The target is the replication-associated protein G2P C-terminal domain-containing protein from Pseudomonadaceae.

Target sequence: MTCRELIETLLSRQIVSSQLSAYSTAIYYQLWREGCVFDSSDRSVQTHRARLRKLGFDIVKPYVAE

Starting antibody Fv, numbered sequentially along each chain: VH: QVQLQQSGPRLVRPSQTLSLTCAISGDSVDSIYSLWSWIRQSPSRGLEWLGRTYFFLGWRNDYAVSVKSRITVNPDTSRNQFTLQLNSVTPEDTALYYCARSLVLHTDFDIWGQGTLVTVSS VL: QSALTQPASVSGSPGQSITISCTGTSSNIGGGYPVSWYQQHPDKAPKVLLYEDSKRASGVSSRFSGSKSGNTASLTISGLQAEDQADYHCSSLGIGDLYVFGGGTKLTVL

Computed backbone of the complex, before any changes:
Amino acid sequence: MTCRELIETLLSRQIVSSQLSAYSTAIYYQLWREGCVFDSSDRSVQTHRARLRKLGFDIVKPYVAE
Amino acid sequence: QVQLQQSGPRLVRPSQTLSLTCAISGDSVDSIYSLWSWIRQSPSRGLEWLGRTYFFLGWRNDYAVSVKSRITVNPDTSRNQFTLQLNSVTPEDTALYYCARSLVLHTDFDIWGQGTLVTVSS
Amino acid sequence: QSALTQPASVSGSPGQSITISCTGTSSNIGGGYPVSWYQQHPDKAPKVLLYEDSKRASGVSSRFSGSKSGNTASLTISGLQAEDQADYHCSSLGIGDLYVFGGGTKLTVL
């Protein structure tokens, strides 16, 4: 899923209500795909994790490329 | 080291357009991680966020409702700076104007310019 | 006419603890949006102390702490020192990810 598609999906499904909120979640998604490891106890990480889990992604687990 | 450098004081007459510039060093105005804001401070209203520009899949702007009809914030990638344009100024626009950076992932203003005093009077 | 309400002034003696409140609405602080706190000495730009309600910015003393409950955020300064005499501002994001500030609090160290 591209970052553009992710942003459009987050907005169209009303998971977020603003462009900047979708953008910040897309940065977490992109960093996760690049191999970044997130602190699951961080409140910001928990917020973005919750949004992305609605799309089937869990950023506190390792990213597995196809 | 990221630094923001503003132009010097301005005297502007009522109904004219205020234009201010903020030069960036140590970061890029088109960084996908940074938001570029204007904030003003006056004795009667304290700190007031005016608006921002940022680059994500194209240039974007968000403006405070109170100034939305009069404000434009523009990036300039060739000079690595961003500008404030505020139309139709009145004496109520007299304030100390700051430019400031926030990071998309942090939301606080971690880097501030030195401030530019703007006086609107006849 | 600040969107966030702060007391206009607070005072304390060296070594004491003081707390500055910042009260918003369900459209900002009460909606779970992050709060930041800034210190401003005379003739200087504000400097961030806390972000995301309670996280200290780099180089900020552990004497500064933050909390948030409901519509109200609080900045606590323990072990008050003369150099803490300054203006203190809270800010919050709100609906549409727009920023709002409090009216500011003047702290006097007696």

All structures and binding effects described here were predicted by computation, and none was measured.

The first candidate changed heavy-chain valine 104 to tryptophan, and predicted binding was reduced. In the starting design, this CDR-H3 valine rested against Tyr23, Ser24 and Ile27 on a target helix. The variant could not be placed reliably, so crowding by the large indole ring is only an inference.

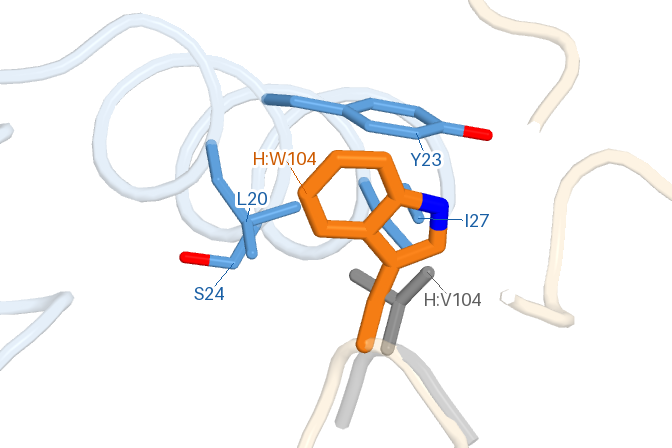
Heavy-chain valine 104 (gray) to tryptophan (orange), overlaid on the earlier pose, with target Leu20, Tyr23, Ser24 and Ile27 (blue). Only one of the repeated predictions is pictured each time, with dashes for its possible hydrogen bonds; a bond that most other predictions lack is treated as absent in the text.

Changing heavy-chain valine 104 to isoleucine improved predicted binding, making this the best design so far. Isoleucine kept the contacts with target Tyr23 and Ile27, and its extra carbon may fill this nonpolar patch better. Elsewhere, heavy-chain Phe56 reached target Ile27, and heavy-chain Arg60 gained packing and a hydrogen bond with target Tyr23. Heavy-chain Ile32 lost its backbone hydrogen bond to that tyrosine, and a close approach of like charges between light-chain Glu52 and target Asp42 disappeared.

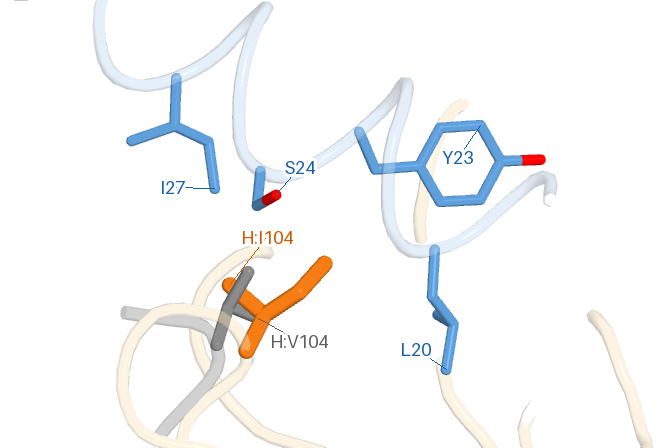
Heavy-chain valine 104 to isoleucine, with target Leu20, Tyr23, Ser24 and Ile27.

The next candidate, heavy-chain phenylalanine 56 to tyrosine, scored below the best design so far. The CDR-H2 phenylalanine had lain among target Ile7, Tyr23 and Ile27. Tyrosine adds only a hydroxyl, and with no dependable pose, the contacts did not explain the loss.

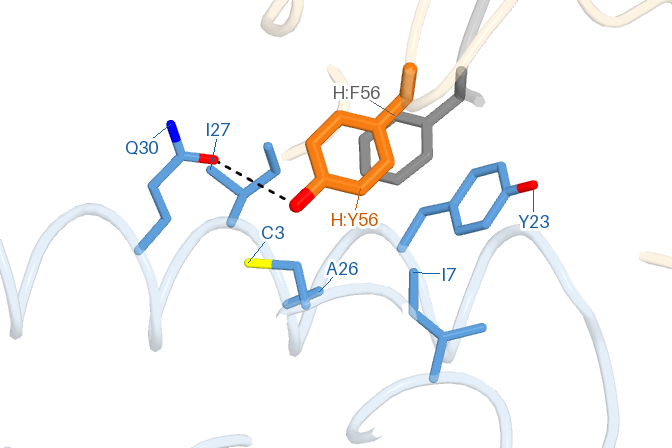
Heavy-chain phenylalanine 56 to tyrosine, with target Ile7, Tyr23, Ile27 and Gln30.

For light-chain aspartate 97 to tryptophan, the predicted effect was strongly negative. This CDR-L3 aspartate had hydrogen-bonded to target Ser18 and the backbone of target Leu20, while also packing against that leucine. The variant's placement was uncertain, but a bulky ring is probably a poor substitute for a compact hydrogen-bond acceptor.

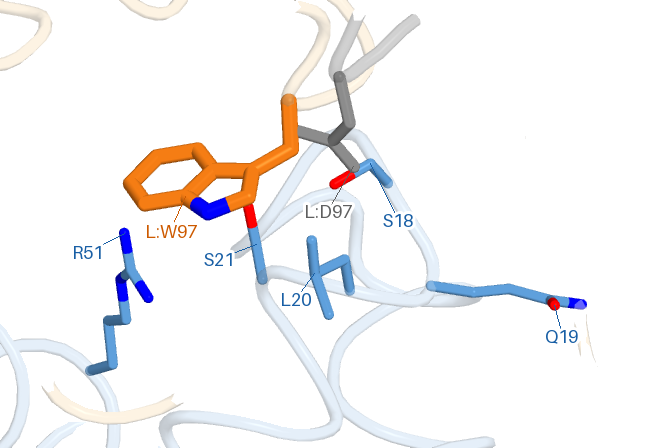
Light-chain aspartate 97 to tryptophan, with target Ser18, Gln19, Leu20 and Ser21.

Changing light-chain aspartate 97 to threonine left predicted binding about unchanged, and aspartate was kept. Threonine made no consistent target contact, and the antibody sat differently. The tie therefore did not show that threonine could do aspartate's job.

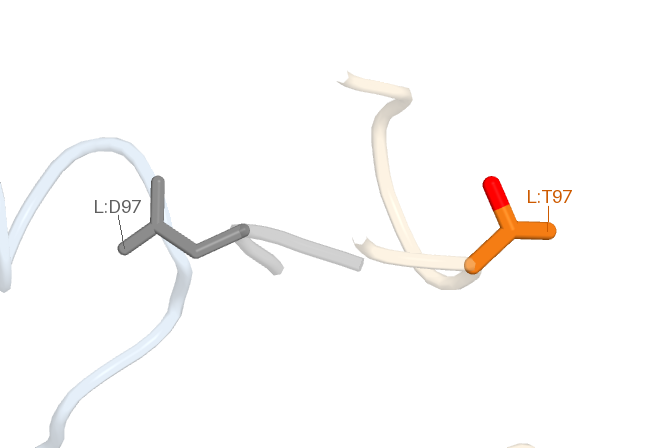
Light-chain aspartate 97 to threonine, with the earlier binder overlaid on the new pose and no target residue near enough to draw.

Heavy-chain isoleucine 104 to tyrosine was expected to give a much weaker binder. Isoleucine had fitted against target Tyr23 and Ile27, whereas the variant had no trustworthy pose. Together with the tryptophan result, this suggested too little room for a large aromatic ring.

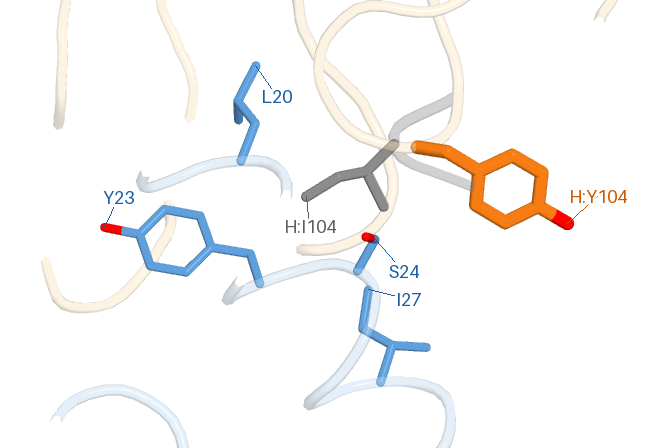
Heavy-chain isoleucine 104 to tyrosine, overlaid on the earlier pose, with target Leu20, Tyr23, Ser24 and Ile27.

The replacement of heavy-chain phenylalanine 56 to isoleucine sharply reduced predicted binding. No reliable arrangement emerged to compare with the ring's contacts at target Ile7, Tyr23 and Ile27. Both side chains are hydrophobic, so the ring's flat shape and reach probably mattered.

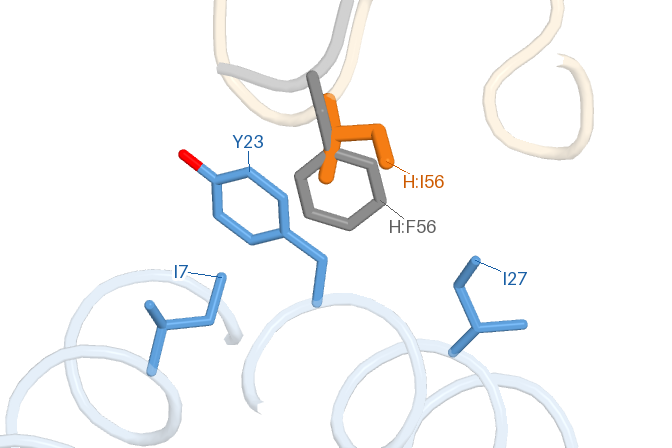
Heavy-chain phenylalanine 56 to isoleucine, with target Ile7, Tyr23 and Ile27.

Heavy-chain glycine 58 to glutamate had a positive predicted effect and joined Ile104 in the best design so far. The CDR-H2 glycine had made no lasting contact, and glutamate only grazed target Arg4 and Tyr23. Nearby, heavy-chain Arg60 gained contact with target Gln19 but lost its hydrogen bond to target Tyr23. Attraction between glutamate and the target's positive Arg4 may have contributed, although no salt bridge was modelled.

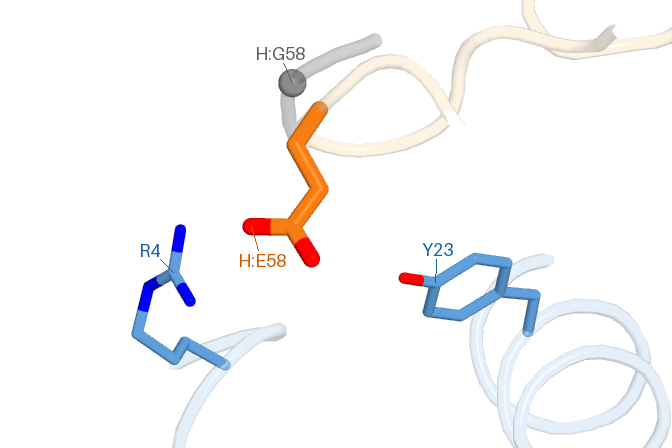
Heavy-chain glycine 58 to glutamate, with target Arg4 and Tyr23.

Changing heavy-chain isoleucine 104 to serine was expected to hurt. Isoleucine by now touched target Leu20, Tyr23, Ser24 and Ile27, while serine offered only a backbone hydrogen bond to Ser24. Heavy-chain Arg60 also regained its hydrogen bond to target Tyr23, but these polar contacts apparently could not repay the lost packing.

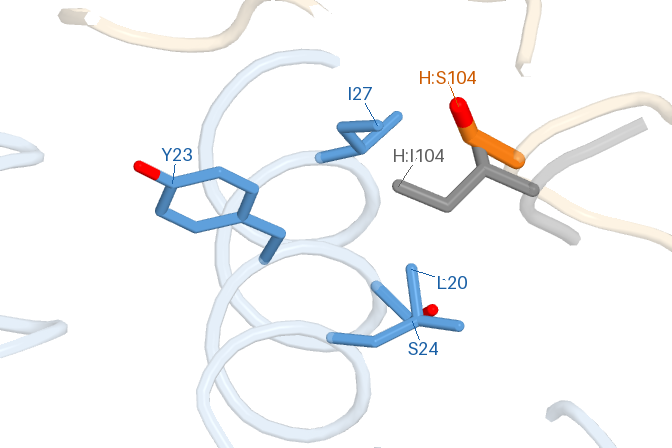
Heavy-chain isoleucine 104 to serine, with target Leu20, Tyr23, Ser24 and Ile27.

With heavy-chain arginine 60 changed to lysine, predicted binding was essentially unchanged, and arginine stayed. Lysine preserved this CDR-H2 position's positive charge and contact with target Tyr23. It lost the contact with target Gln19, which therefore seemed to matter little.

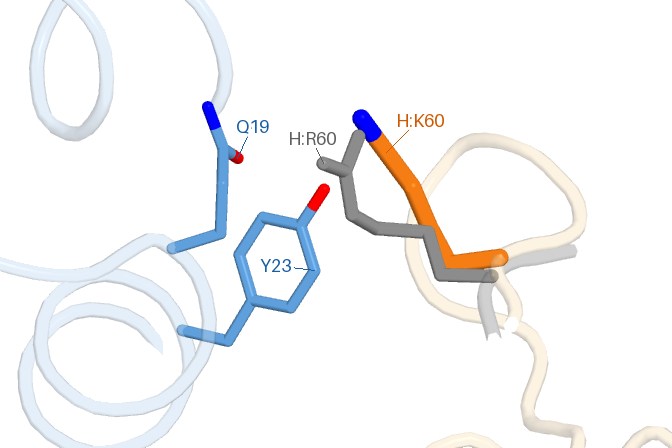
Heavy-chain arginine 60 to lysine, with target Gln19 and Tyr23.

Heavy-chain leucine 57 to glycine scored far below the best design so far. The leucine had leaned against target Arg4, whose side chain has a nonpolar stretch beneath its charged tip. Glycine removes that packing surface and may also loosen CDR-H2, but the pose was too uncertain to separate these explanations.

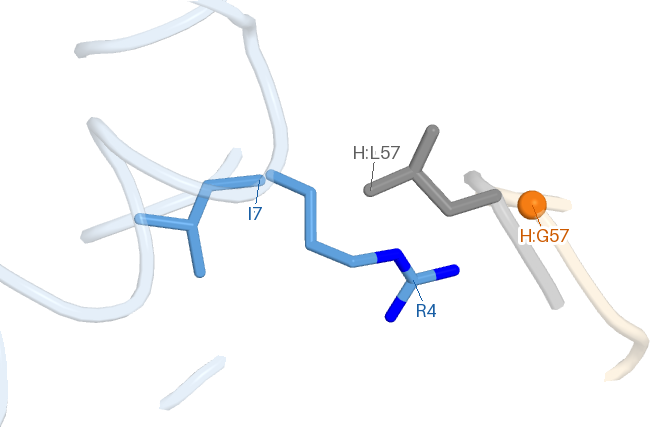
Heavy-chain leucine 57 to glycine, overlaid on the earlier pose, with target Arg4 and Ile7.

Changing heavy-chain phenylalanine 56 to glutamate greatly reduced predicted binding. The ring had occupied a largely nonpolar site formed by target Cys3, Ile7, Tyr23, Ala26 and Ile27. Burying a charge there would probably be costly, though the variant could not be positioned with confidence.

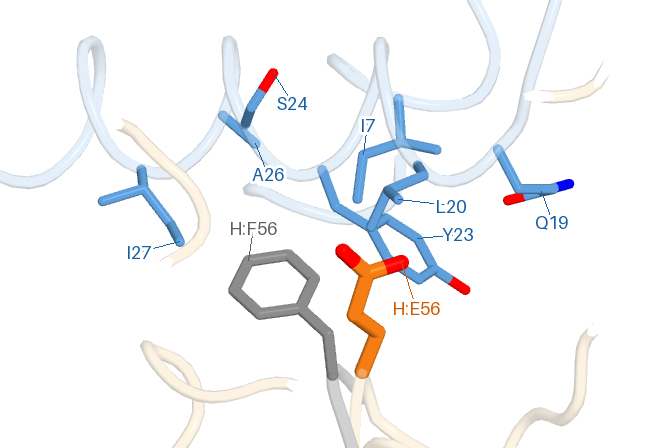
Heavy-chain phenylalanine 56 to glutamate, overlaid on the earlier pose, with target Ile7, Tyr23, Ala26 and Ile27.

Light-chain aspartate 97 to threonine, now tested alongside heavy-chain Glu58, had a negative predicted effect. In this design, aspartate hydrogen-bonded to target Ser18 and Ser21, including the latter's backbone, and touched target Leu20. Threonine again held no steady contact, and the pose shifted. The network now at stake included Ser21, which may explain why the earlier tie became a loss.

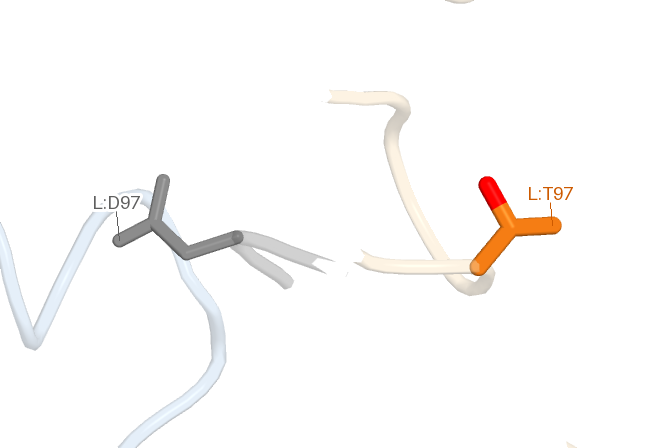
Light-chain aspartate 97 to threonine, with the earlier binder overlaid on the new pose and no target residue near enough to draw.

The candidate changing heavy-chain glutamate 58 to tyrosine was expected to be a far weaker binder. Glutamate had only brushed target Arg4 and Tyr23, and the variant lacked a credible pose. Lost charge or added bulk could be responsible, but such light contacts did not explain so large a drop.

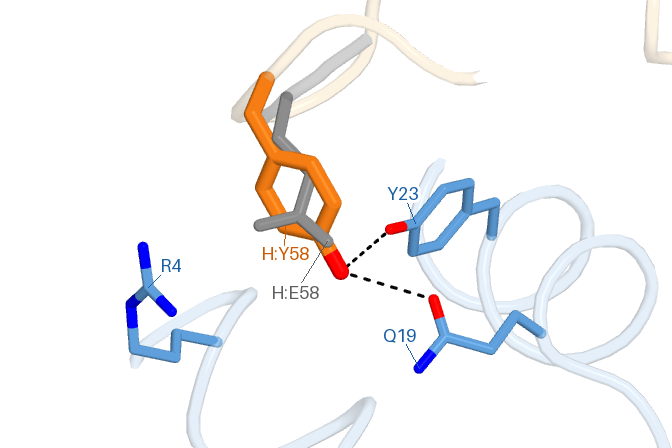
Heavy-chain glutamate 58 to tyrosine, with target Arg4, Gln19 and Tyr23.

Heavy-chain arginine 60 to serine improved predicted binding and was carried forward. Arginine had lain against target Gln19 and Tyr23, which serine scarcely reached. No new contact accounted for the gain, though a short side chain may have eased crowding around the target's Tyr23.

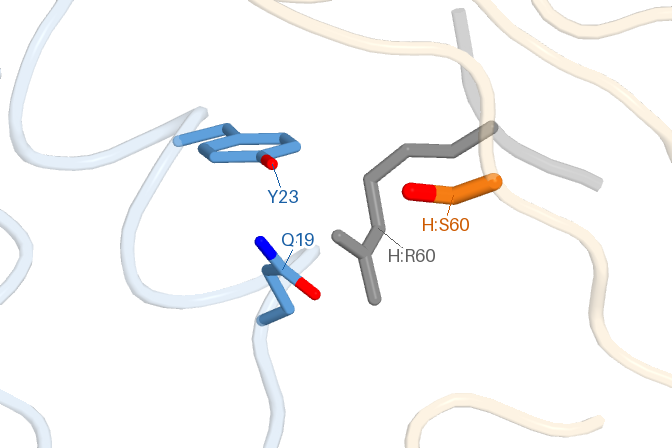
Heavy-chain arginine 60 to serine, with target Gln19 and Tyr23.

Light-chain glycine 96 to asparagine scored about level with the best design so far and was not kept. The CDR-L3 glycine had skimmed target Ser18, and asparagine came only lightly against target Ser17 and Ser18, consistent with a position at the rim of the interface.

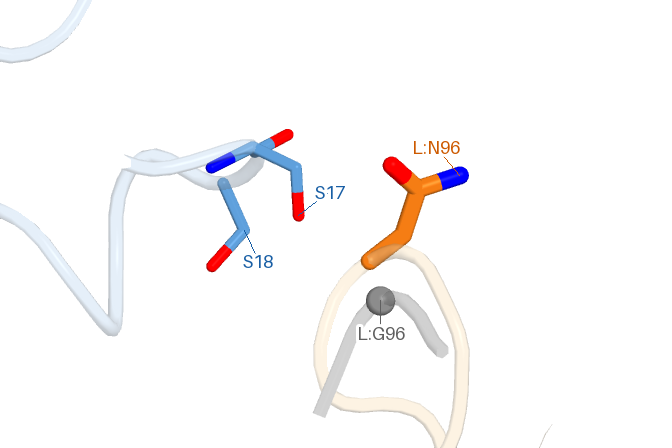
Light-chain glycine 96 to asparagine, with target Ser17 and Ser18.

Heavy-chain phenylalanine 56 to tyrosine, now tested alongside heavy-chain Glu58 and Ser60, scored above the best design so far and took its place. Tyrosine kept the packing with target Ile7, Tyr23 and Ile27 and the backbone hydrogen bond to Tyr23. It traded contact with target Cys3 for Ala26 and added a hydrogen bond to target Gln30, while light-chain Asp97 regained contact with target Leu20. The same replacement had reduced predicted binding earlier, so the two intervening CDR-H2 changes, singly or together, may have let the hydroxyl find a partner.

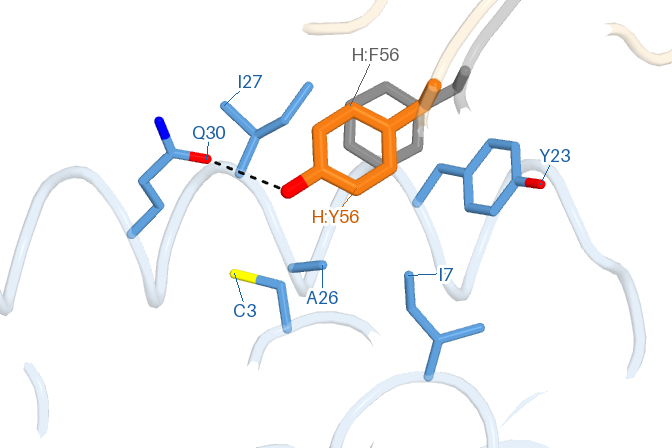
Heavy-chain phenylalanine 56 to tyrosine, with target Cys3, Ile7, Tyr23, Ala26, Ile27 and Gln30.

Changing heavy-chain tyrosine 56 to proline was expected to hurt badly. Proline touched only target Tyr23, giving up the hydrogen bonds and the packing with target Ile7, Ala26 and Ile27. Its small ring probably could not span the site, and its backbone nitrogen has no hydrogen to donate.

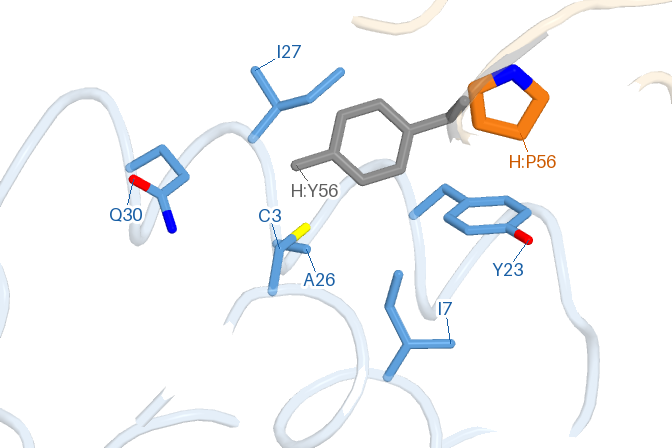
Heavy-chain tyrosine 56 to proline, with target Ile7, Tyr23, Ala26, Ile27 and Gln30.

The best design overall combined four heavy-chain replacements: phenylalanine 56 to tyrosine, glycine 58 to glutamate, arginine 60 to serine and valine 104 to isoleucine. Its predicted binding was greatly improved over the start, and its interface was modelled with moderate confidence.

Final sequence: VH: QVQLQQSGPRLVRPSQTLSLTCAISGDSVDSIYSLWSWIRQSPSRGLEWLGRTYFYLEWSNDYAVSVKSRITVNPDTSRNQFTLQLNSVTPEDTALYYCARSLILHTDFDIWGQGTLVTVSS VL: QSALTQPASVSGSPGQSITISCTGTSSNIGGGYPVSWYQQHPDKAPKVLLYEDSKRASGVSSRFSGSKSGNTASLTISGLQAEDQADYHCSSLGIGDLYVFGGGTKLTVL

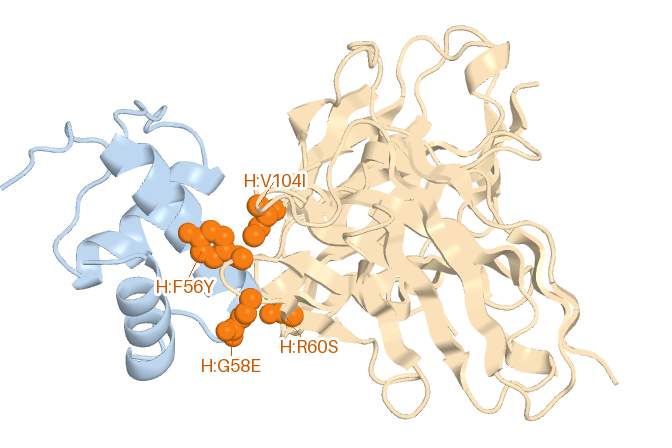
The final complex, with the target pale blue, the binder pale orange and side chains that differ from the start as orange spheres.

The predictions favor a binder that covers the target's helical surface around Leu20, Tyr23 and Ile27 with closely fitted side chains. Heavy-chain position 104 did best with a medium, branched hydrophobic residue, isoleucine. Heavy-chain position 56 needed an aromatic ring, with tyrosine reaching target Gln30 and preferred only in the design carrying heavy-chain Glu58 and Ser60. In that same loop, the predictions favor leucine at 57 against target Arg4, glutamate at 58 and a small serine at 60. Heavy-chain Tyr33, Leu35, Tyr54 and Leu105 completed the packing but were never varied.

On the light chain, the predictions favor Asp97 for its hydrogen bonds to target Ser18 and Ser21. Light-chain Lys55 formed a salt bridge with target Asp42, and light-chain Glu52 hydrogen-bonded to target Ser44 while again lying near Asp42's like charge, though neither position was tested. The replacements to avoid, by these predictions, are large aromatics or serine at heavy-chain 104, nonaromatic residues at heavy-chain 56, glycine at heavy-chain 57, tyrosine at heavy-chain 58, and tryptophan or threonine at light-chain 97.